Single-residue variants of a minibinder against a UPF0033 domain-containing protein

The target was a UPF0033 domain-containing protein, with the sequence: MIKIDVVGKDCPIPLNEFRKALRKAPTGEIIEIVGTHELSKGEIALAAEETGQEILEIDEKEGVWKIVVRKVR

The starting minibinder had the sequence: STLERIERELAERLGERVKQEVDPERDTEDQIKMKLHDIGAELEAAAVAEAVAAAEAAGELTPAVRQEIHRRLLRVVLRLEKYLFEKIMN

Here is the predicted structure of the unmutated complex.
């Protein structure tokens, strides 16, 4: 499992960290990313969807969101 | 519209940059992926900056408009990167 903490970071940092991790991860790897920037939350979900990855969880509590993705392609 | 023009120019520039910077005969698959990602990220950032500046100049920039600009331009880049990667590798 790869864990990414981008709490308090704004675009383009959260998206760039996610895409970098996704490129380097082996197939089957789980990537968990946590942040606070709402625009970046949407970008990460879009990037996972457009690249054909499996989104396991999208959650948000008290302004902190979490996205969990399995690399499948 | 202005955003539609920026989308078209982004696609054209991405295709041009890839022709100039990716060498299918010398680059490994991992190098091709890295170059596509780096070129795409650079050109997306430039396109977003242009579209945001145009919306601001027109007095139309809101959080919703900014979000839409980012989402549309990111989608264009991601789809082109996938298309170009498939074209290069196949």
């Amino acid at each position: 499992m790869i864990k990414i903490d981008v709490v308090g970071k704004d675009c383009p940092i959260p998206l760039n960290e996610f895409r970098k991790a996704l490129r380097k991860a082996p197939t089957g790897e789980i990537i968990e990313i946590v942040g606070t920037h709402e625009l970046s939350k949407g970008e990460i979900a879009l990037a996972a969807e457009e690249t054909g990855q499996e989104i396991l969880e999208i959650d948000e509590k008290e302004g902190v969101w979490k996205i969990v993705v399995r690399k499948v392609r | 519209s202005t955003l539609e023009r920026i989308e078209r120019e982004l696609a054209e520039r991405l295709g041009e940059r890839v022709k100039q910077e990716v060498d299918p005969e010398r680059d490994t698959e991992d190098q091709i992926k890295m170059k596509l990602h780096d070129i795409g990220a650079e050109l997306e950032a430039a396109a977003v900056a242009e579209a945001v500046a145009a919306a601001e100049a027109a007095g139309e920039l809101t959080p919703a408009v900014r979000q839409e600009i980012h989402r549309r331009l990111l989608r264009v880049v991601l789809r082109l990167e996938k298309y170009l990667f498939e074209k290069i590798m196949n």

All structures, and the effect of each replacement on binding, were computational predictions rather than measurements.

The first candidate carried Q67K in helix 3 of the binder, where the glutamine only grazed target L39. The prediction was that this replacement would probably leave binding about the same. The lysine also grazed L39, suggesting that neither side chain contributed much at this peripheral site. The starting design remained the baseline, the best design so far.

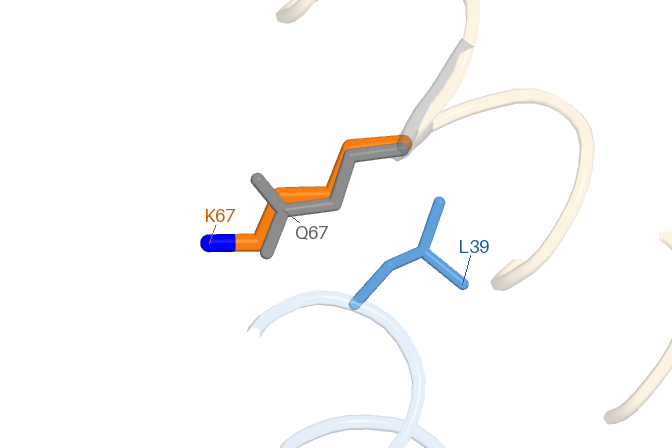
Binder replacement Q67K beside target L39, with the old side chain in gray, the new one in orange and the target in blue. Only one of the repeated predictions is pictured each time, with dashes for its possible hydrogen bonds; some don't hold up in repeat predictions, and the text doesn't count them.

The next candidate introduced K82W in helix 3, replacing a lysine that lay near the like charge of target R73. The computed call was a large loss of binding. The variant could not be placed reliably on the target. Any relief of repulsion may have been outweighed by the difficulty of accommodating an indole ring, and K82 was kept.

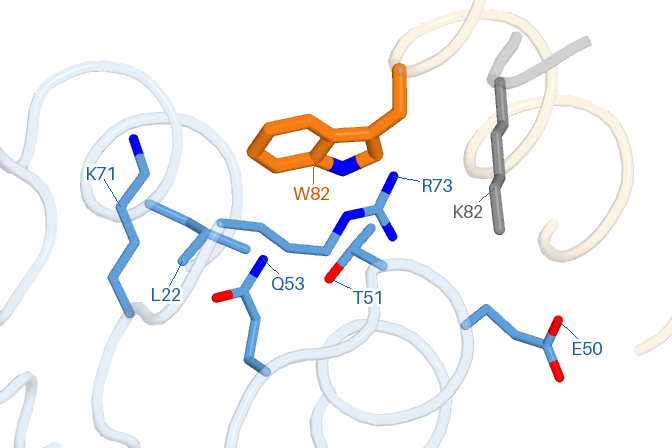
Binder replacement K82W with nearby target residues, including E50, T51 and R73.

R79K exchanged one basic residue for another in helix 3, where the arginine rested against target E50 and formed a salt bridge with it. Much weaker binding was computed. No dependable binding arrangement emerged, although the charge was conserved. Arginine's longer reach and flat guanidinium group may have suited the carboxylate better, and the baseline stood.

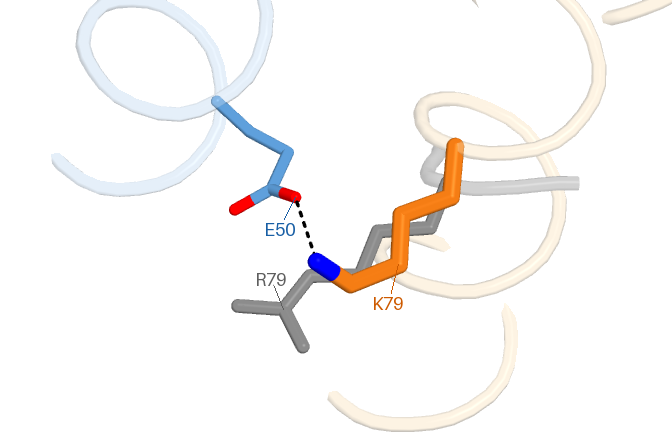
Binder replacement R79K beside target E50.

In helix 2, H37G removed a histidine side chain that lay against target R19. The model indicated improved binding. The glycine made only slight contact with target R19 and R23, while the neighboring binder residue D38 gained a salt bridge with R23. Removing the ring plausibly gave these arginines room to settle against the binder, enough to offset glycine's usual cost to a helix. This candidate became the baseline.

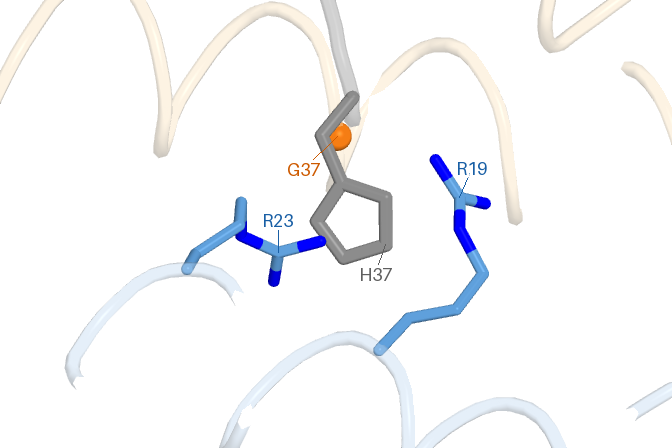
Binder replacement H37G with target R19 and R23.

R79K was then tested on the baseline containing H37G, in which R79 still packed against target E50 and paired with its charge. With the lysine in place, predicted affinity fell. K79 retained both the packing and the salt bridge, so the contacts did not explain the decline. A less favorable geometry of the ion pair was one possibility. The arginine stayed.

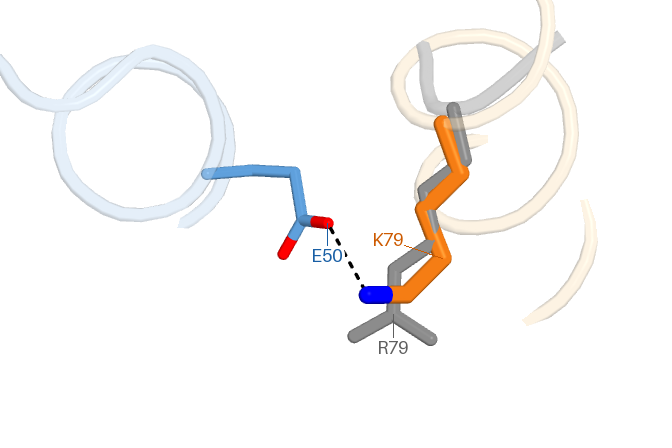
Binder replacement R79K and target E50, in the design carrying H37G.

E81W replaced the helix 3 glutamate that formed a salt bridge with target R19. According to the prediction, this replacement would severely compromise binding. The modelled complex was too uncertain for new contacts to be assigned. Tryptophan offered bulk but no negative charge to pair with the arginine, which probably accounted for the result, and it was not adopted.

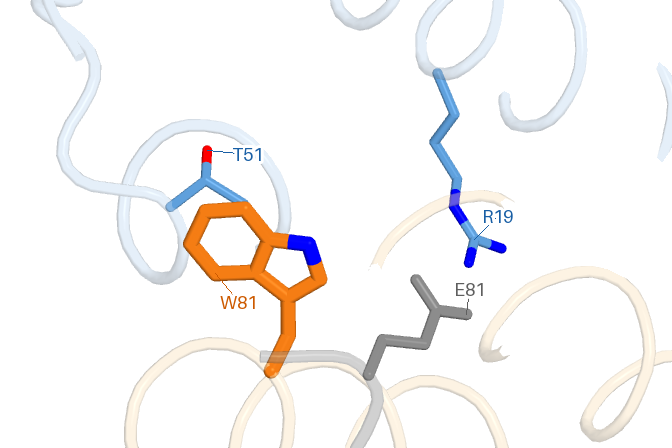
Binder replacement E81W with target R19 and T51.

Another candidate carried L74Y in helix 3, where the leucine nestled among the target's helical residues L15, E43 and L46. The predicted effect on binding was a large loss. The variant found no well-defined position on the target. This largely nonpolar site appeared to fit leucine closely, leaving little room for a larger ring with a polar hydroxyl. L74 was retained.

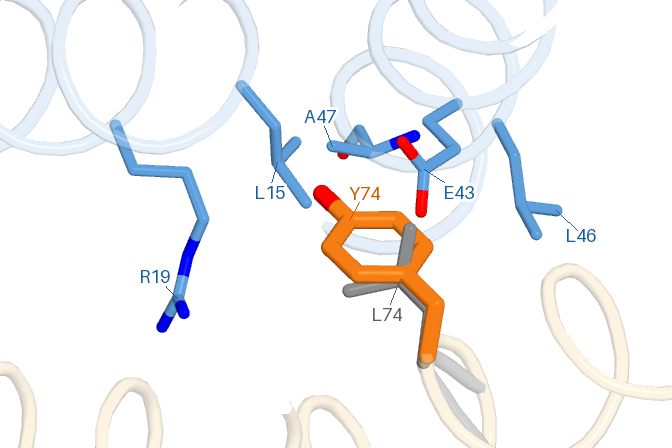
Binder replacement L74Y, laid onto the earlier design's pose, with target L15, R19, E43, L46 and A47.

E81R reversed the charge of the binder glutamate paired with target R19. Computed binding was far weaker, and the binder's placement on the target was unresolved. An arginine here would have faced another arginine, turning an attraction into a likely repulsion. Like E81W, it removed the carboxylate, the simplest explanation common to both. The baseline did not change.

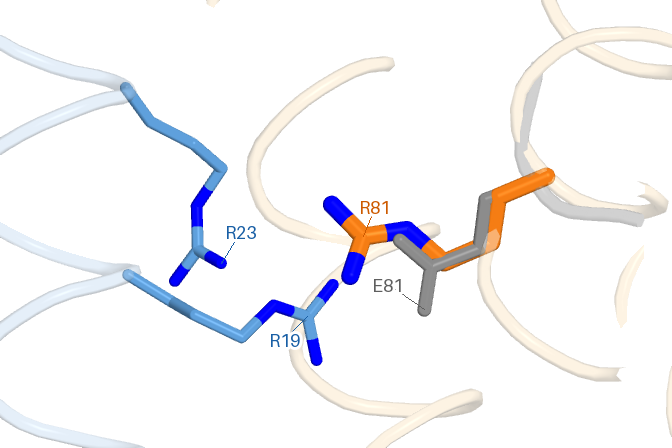
Binder replacement E81R, superimposed on the earlier design's pose, with target R19 and R23.

A41R lengthened a helix 2 side chain that had only brushed target N16 and R19. The model returned greatly impaired binding. R41 packed against target N16 and binder M34 gained contact with target R23, but binder D38 lost its salt bridge to R23 and binder R71 lost its packing on target L46. A long, positive side chain beside R19 may have shifted the whole binder, so that the added contacts came at the expense of better ones. A41 was kept.

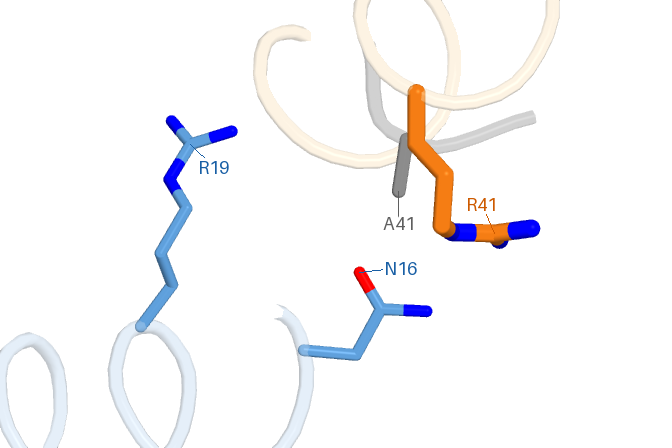
Binder replacement A41R with target N16 and R19.

L78V shortened the helix 3 leucine that lay against target R19, A47 and E50. When valine was introduced, predicted affinity dropped sharply, and no trustworthy complex was obtained. Valine probably could not span these target residues as leucine did, and its branching close to the backbone is also less favorable in a helix. The candidate was set aside.

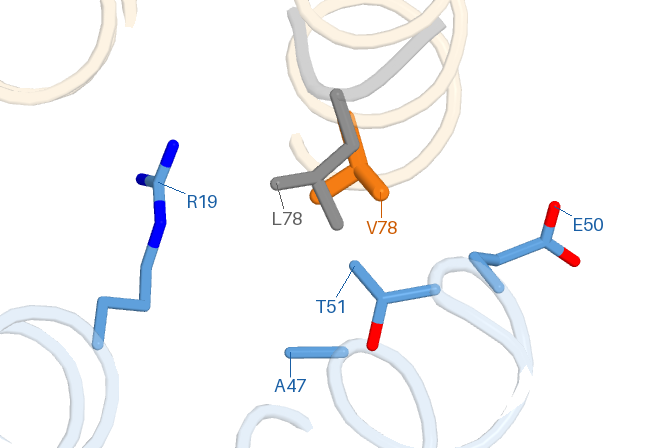
Binder replacement L78V with target R19, A47, E50 and T51.

H70P replaced a helix 3 histidine that contacted the target's loop residue C11 and helical residues L39 and E43, with a hydrogen bond to E43. The model suggested that binding would be badly compromised. The proline kept only a marginal contact with E43. Binder R66 also came away from target L39, while binder M34 gained packing on target R23 and K24. Loss of the histidine's interactions and distortion of the helix by proline could both have contributed. H70 remained.

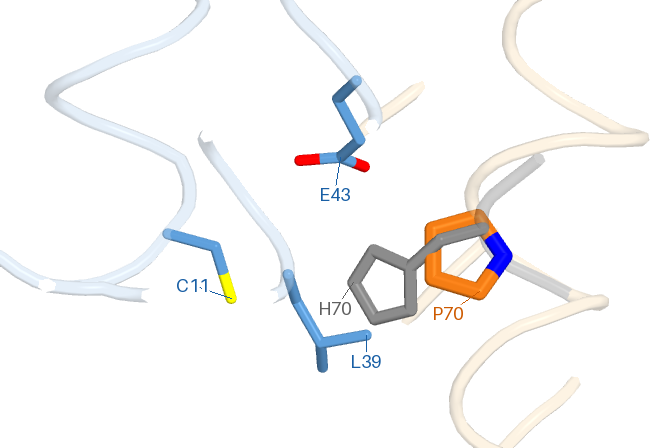
Binder replacement H70P with target C11, L39 and E43.

Q67S placed a small polar residue at the helix 3 position where glutamine skimmed target L39. The computed call for binding was essentially no change. Serine touched L39 just as lightly. With glutamine, lysine and serine all behaving alike, this position seemed fairly indifferent to length or added positive charge. The baseline kept Q67.

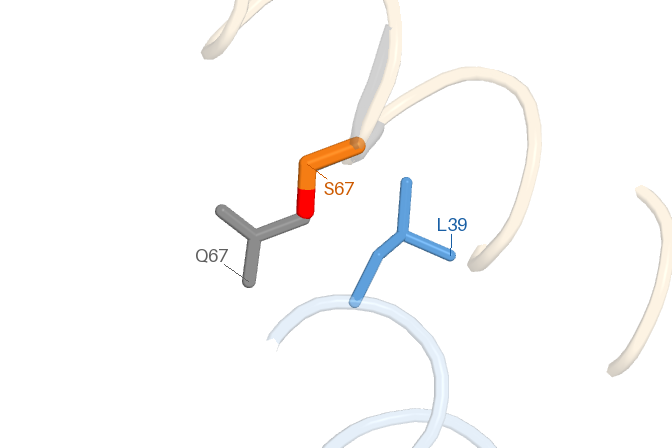
Binder replacement Q67S beside target L39.

L80T altered a helix 3 leucine that had no consistent contact with the target. Tighter binding was computed for this candidate. The threonine had no consistent contact either, and the salt bridge between binder D38 and target R23 was lost, so the contacts offered no explanation for the gain. An indirect effect on how the binder's helices packed together was possible. L80T joined H37G in the new baseline.

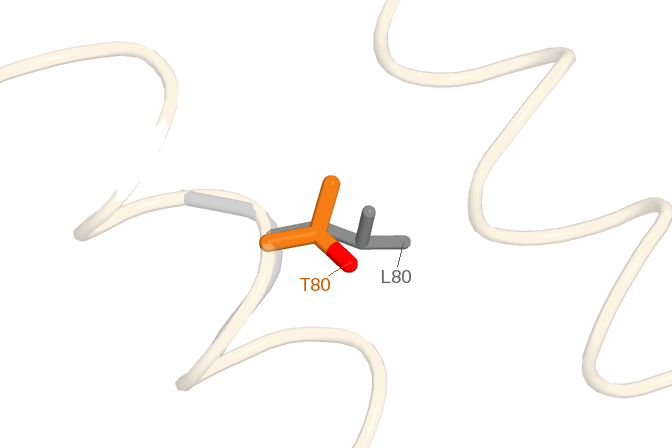
Binder replacement L80T, with no target residue close enough to be drawn.

On this baseline, R79K again replaced the arginine that formed a salt bridge with target E50. The model reported impaired binding. K79 scarcely reached E50 and binder L78 lost its packing on target R19, although binder D38 regained its salt bridge with target R23. Lysine had now ranked below arginine in three backgrounds, which implied that positive charge alone was insufficient here. R79 was retained.

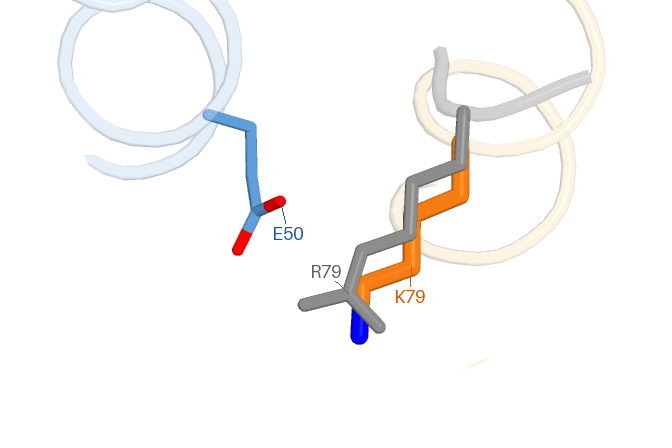
Binder replacement R79K and target E50, in the design carrying H37G and L80T.

E44L replaced a helix 2 glutamate that sat close to the similarly charged target E43. With leucine at this position, predicted affinity rose. L44 made only light contact with target L15, and binder L78 lost its packing on target R19. Because little new packing appeared, the gain more likely came from removing the repulsion between the carboxylates. E44L was carried forward with H37G and L80T as the baseline.

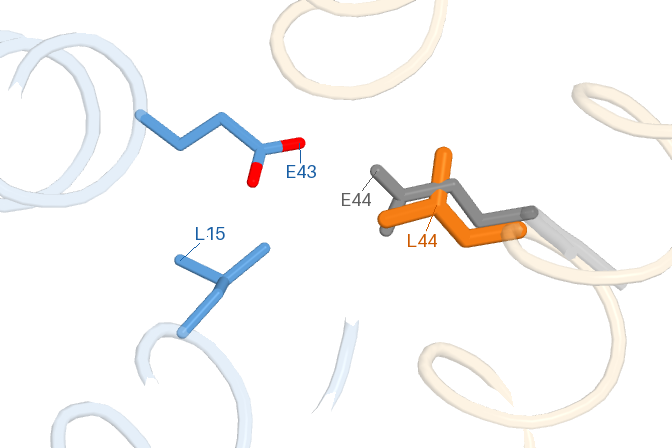
Binder replacement E44L with target L15 and E43.

E81K put a lysine in place of the helix 3 glutamate, which was still salt-bridged to target R19. Binding was expected to suffer greatly if this replacement were made. The prediction settled on no reliable arrangement of the two proteins. As with E81R, the likely cause was the loss of an ion pair, compounded by a positive charge facing R19. The glutamate stayed.

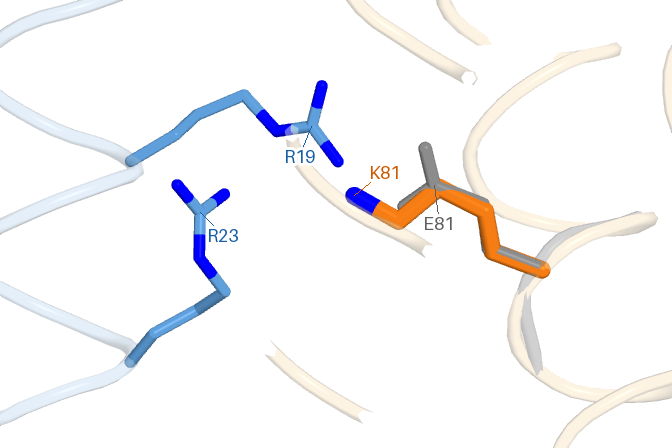
Binder replacement E81K, laid onto the earlier design's pose, with target R19 and R23.

G37W installed a tryptophan in helix 2, where the glycine made only glancing contact with target R19 and R23. The predicted result was a large loss of binding. W37 packed against target R19 and K20, binder M34 contacted target R23, and binder K82 came near the like charge of target R73. Both histidine and tryptophan thus lay on R19 and ranked below glycine, suggesting that bulk here hindered the fit despite adding contact. G37 was kept.

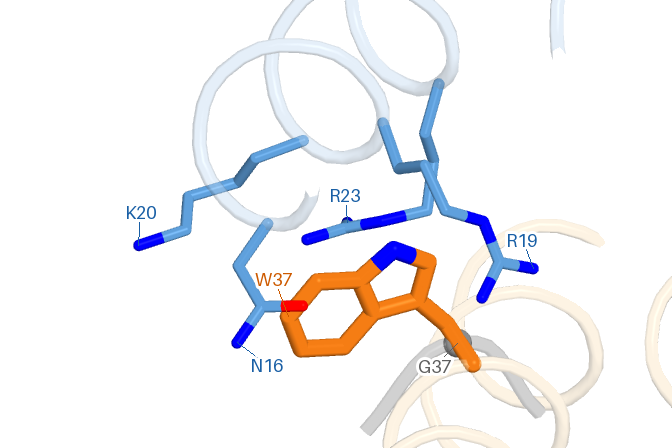
Binder replacement G37W with target N16, R19, K20 and R23.

E81I substituted a branched, nonpolar side chain for the binder glutamate that paired with target R19. Far weaker binding was computed, with no credible placement of the binder. Aromatic, basic and aliphatic residues had all fared poorly at this position, pointing to the missing negative charge as the shared cause. The baseline was unchanged.

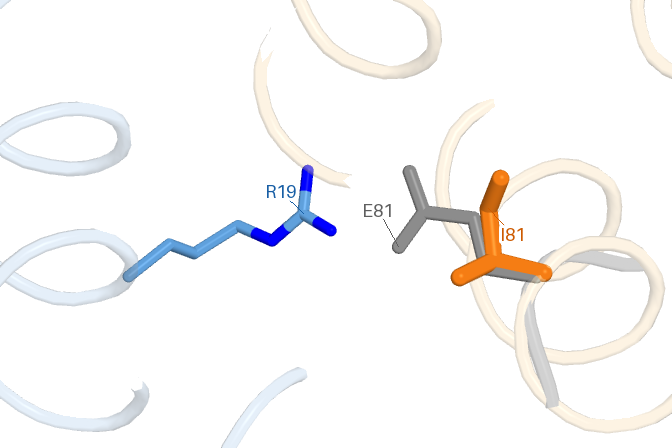
Binder replacement E81I, superimposed on the earlier design's pose, with target R19.

The best design overall combined H37G, E44L and L80T. It ranked far above the starting design, and its interface was predicted with confidence. Its sequence was: STLERIERELAERLGERVKQEVDPERDTEDQIKMKLGDIGAELLAAAVAEAVAAAEAAGELTPAVRQEIHRRLLRVVLRTEKYLFEKIMN

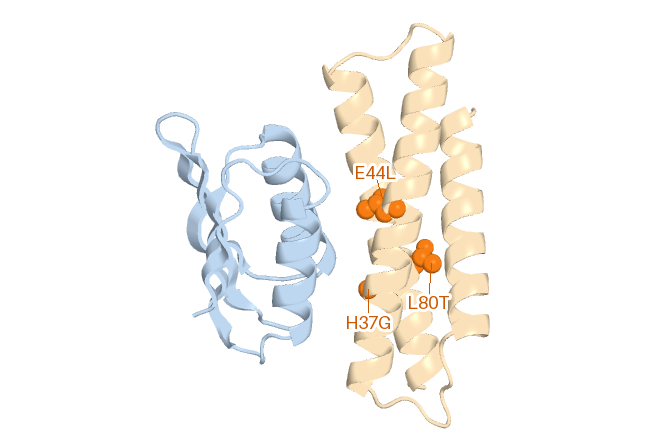
The whole final complex, with the target in pale blue, the binder in pale orange and the side chains that differ from the start as orange spheres.

Taken together, the predictions favored a binder whose helix 3 carried the interface, with leucines flanked by charges complementary to the target. Binder L74 fitted against target L15, E43 and L46, and binder L78 against target A47 and E50. Binder H70 contacted target C11 and L39 and hydrogen-bonded to target E43. Glutamate was preferred at binder position 81, opposite target R19, and arginine at position 79, opposite target E50. The final model also showed salt bridges from binder R75 and D38 to target E50 and R23, and packing of binder R66 and R71 on target L39 and L46, respectively, although these binder positions were not varied.

On the binder's helix 2, the predictions favored small residues at positions 37 and 41, facing target R19, and an uncharged leucine at position 44, near target E43. In helix 3, threonine was preferred to leucine at position 80 for no evident reason, and position 67 tolerated both replacements tried. The binder changes to avoid, by these predictions, were bulk at 37, 41 or 82, a larger ring at 74, a shorter side chain at 78, proline at 70, lysine at 79, an acid at 44 and loss of the acid at 81.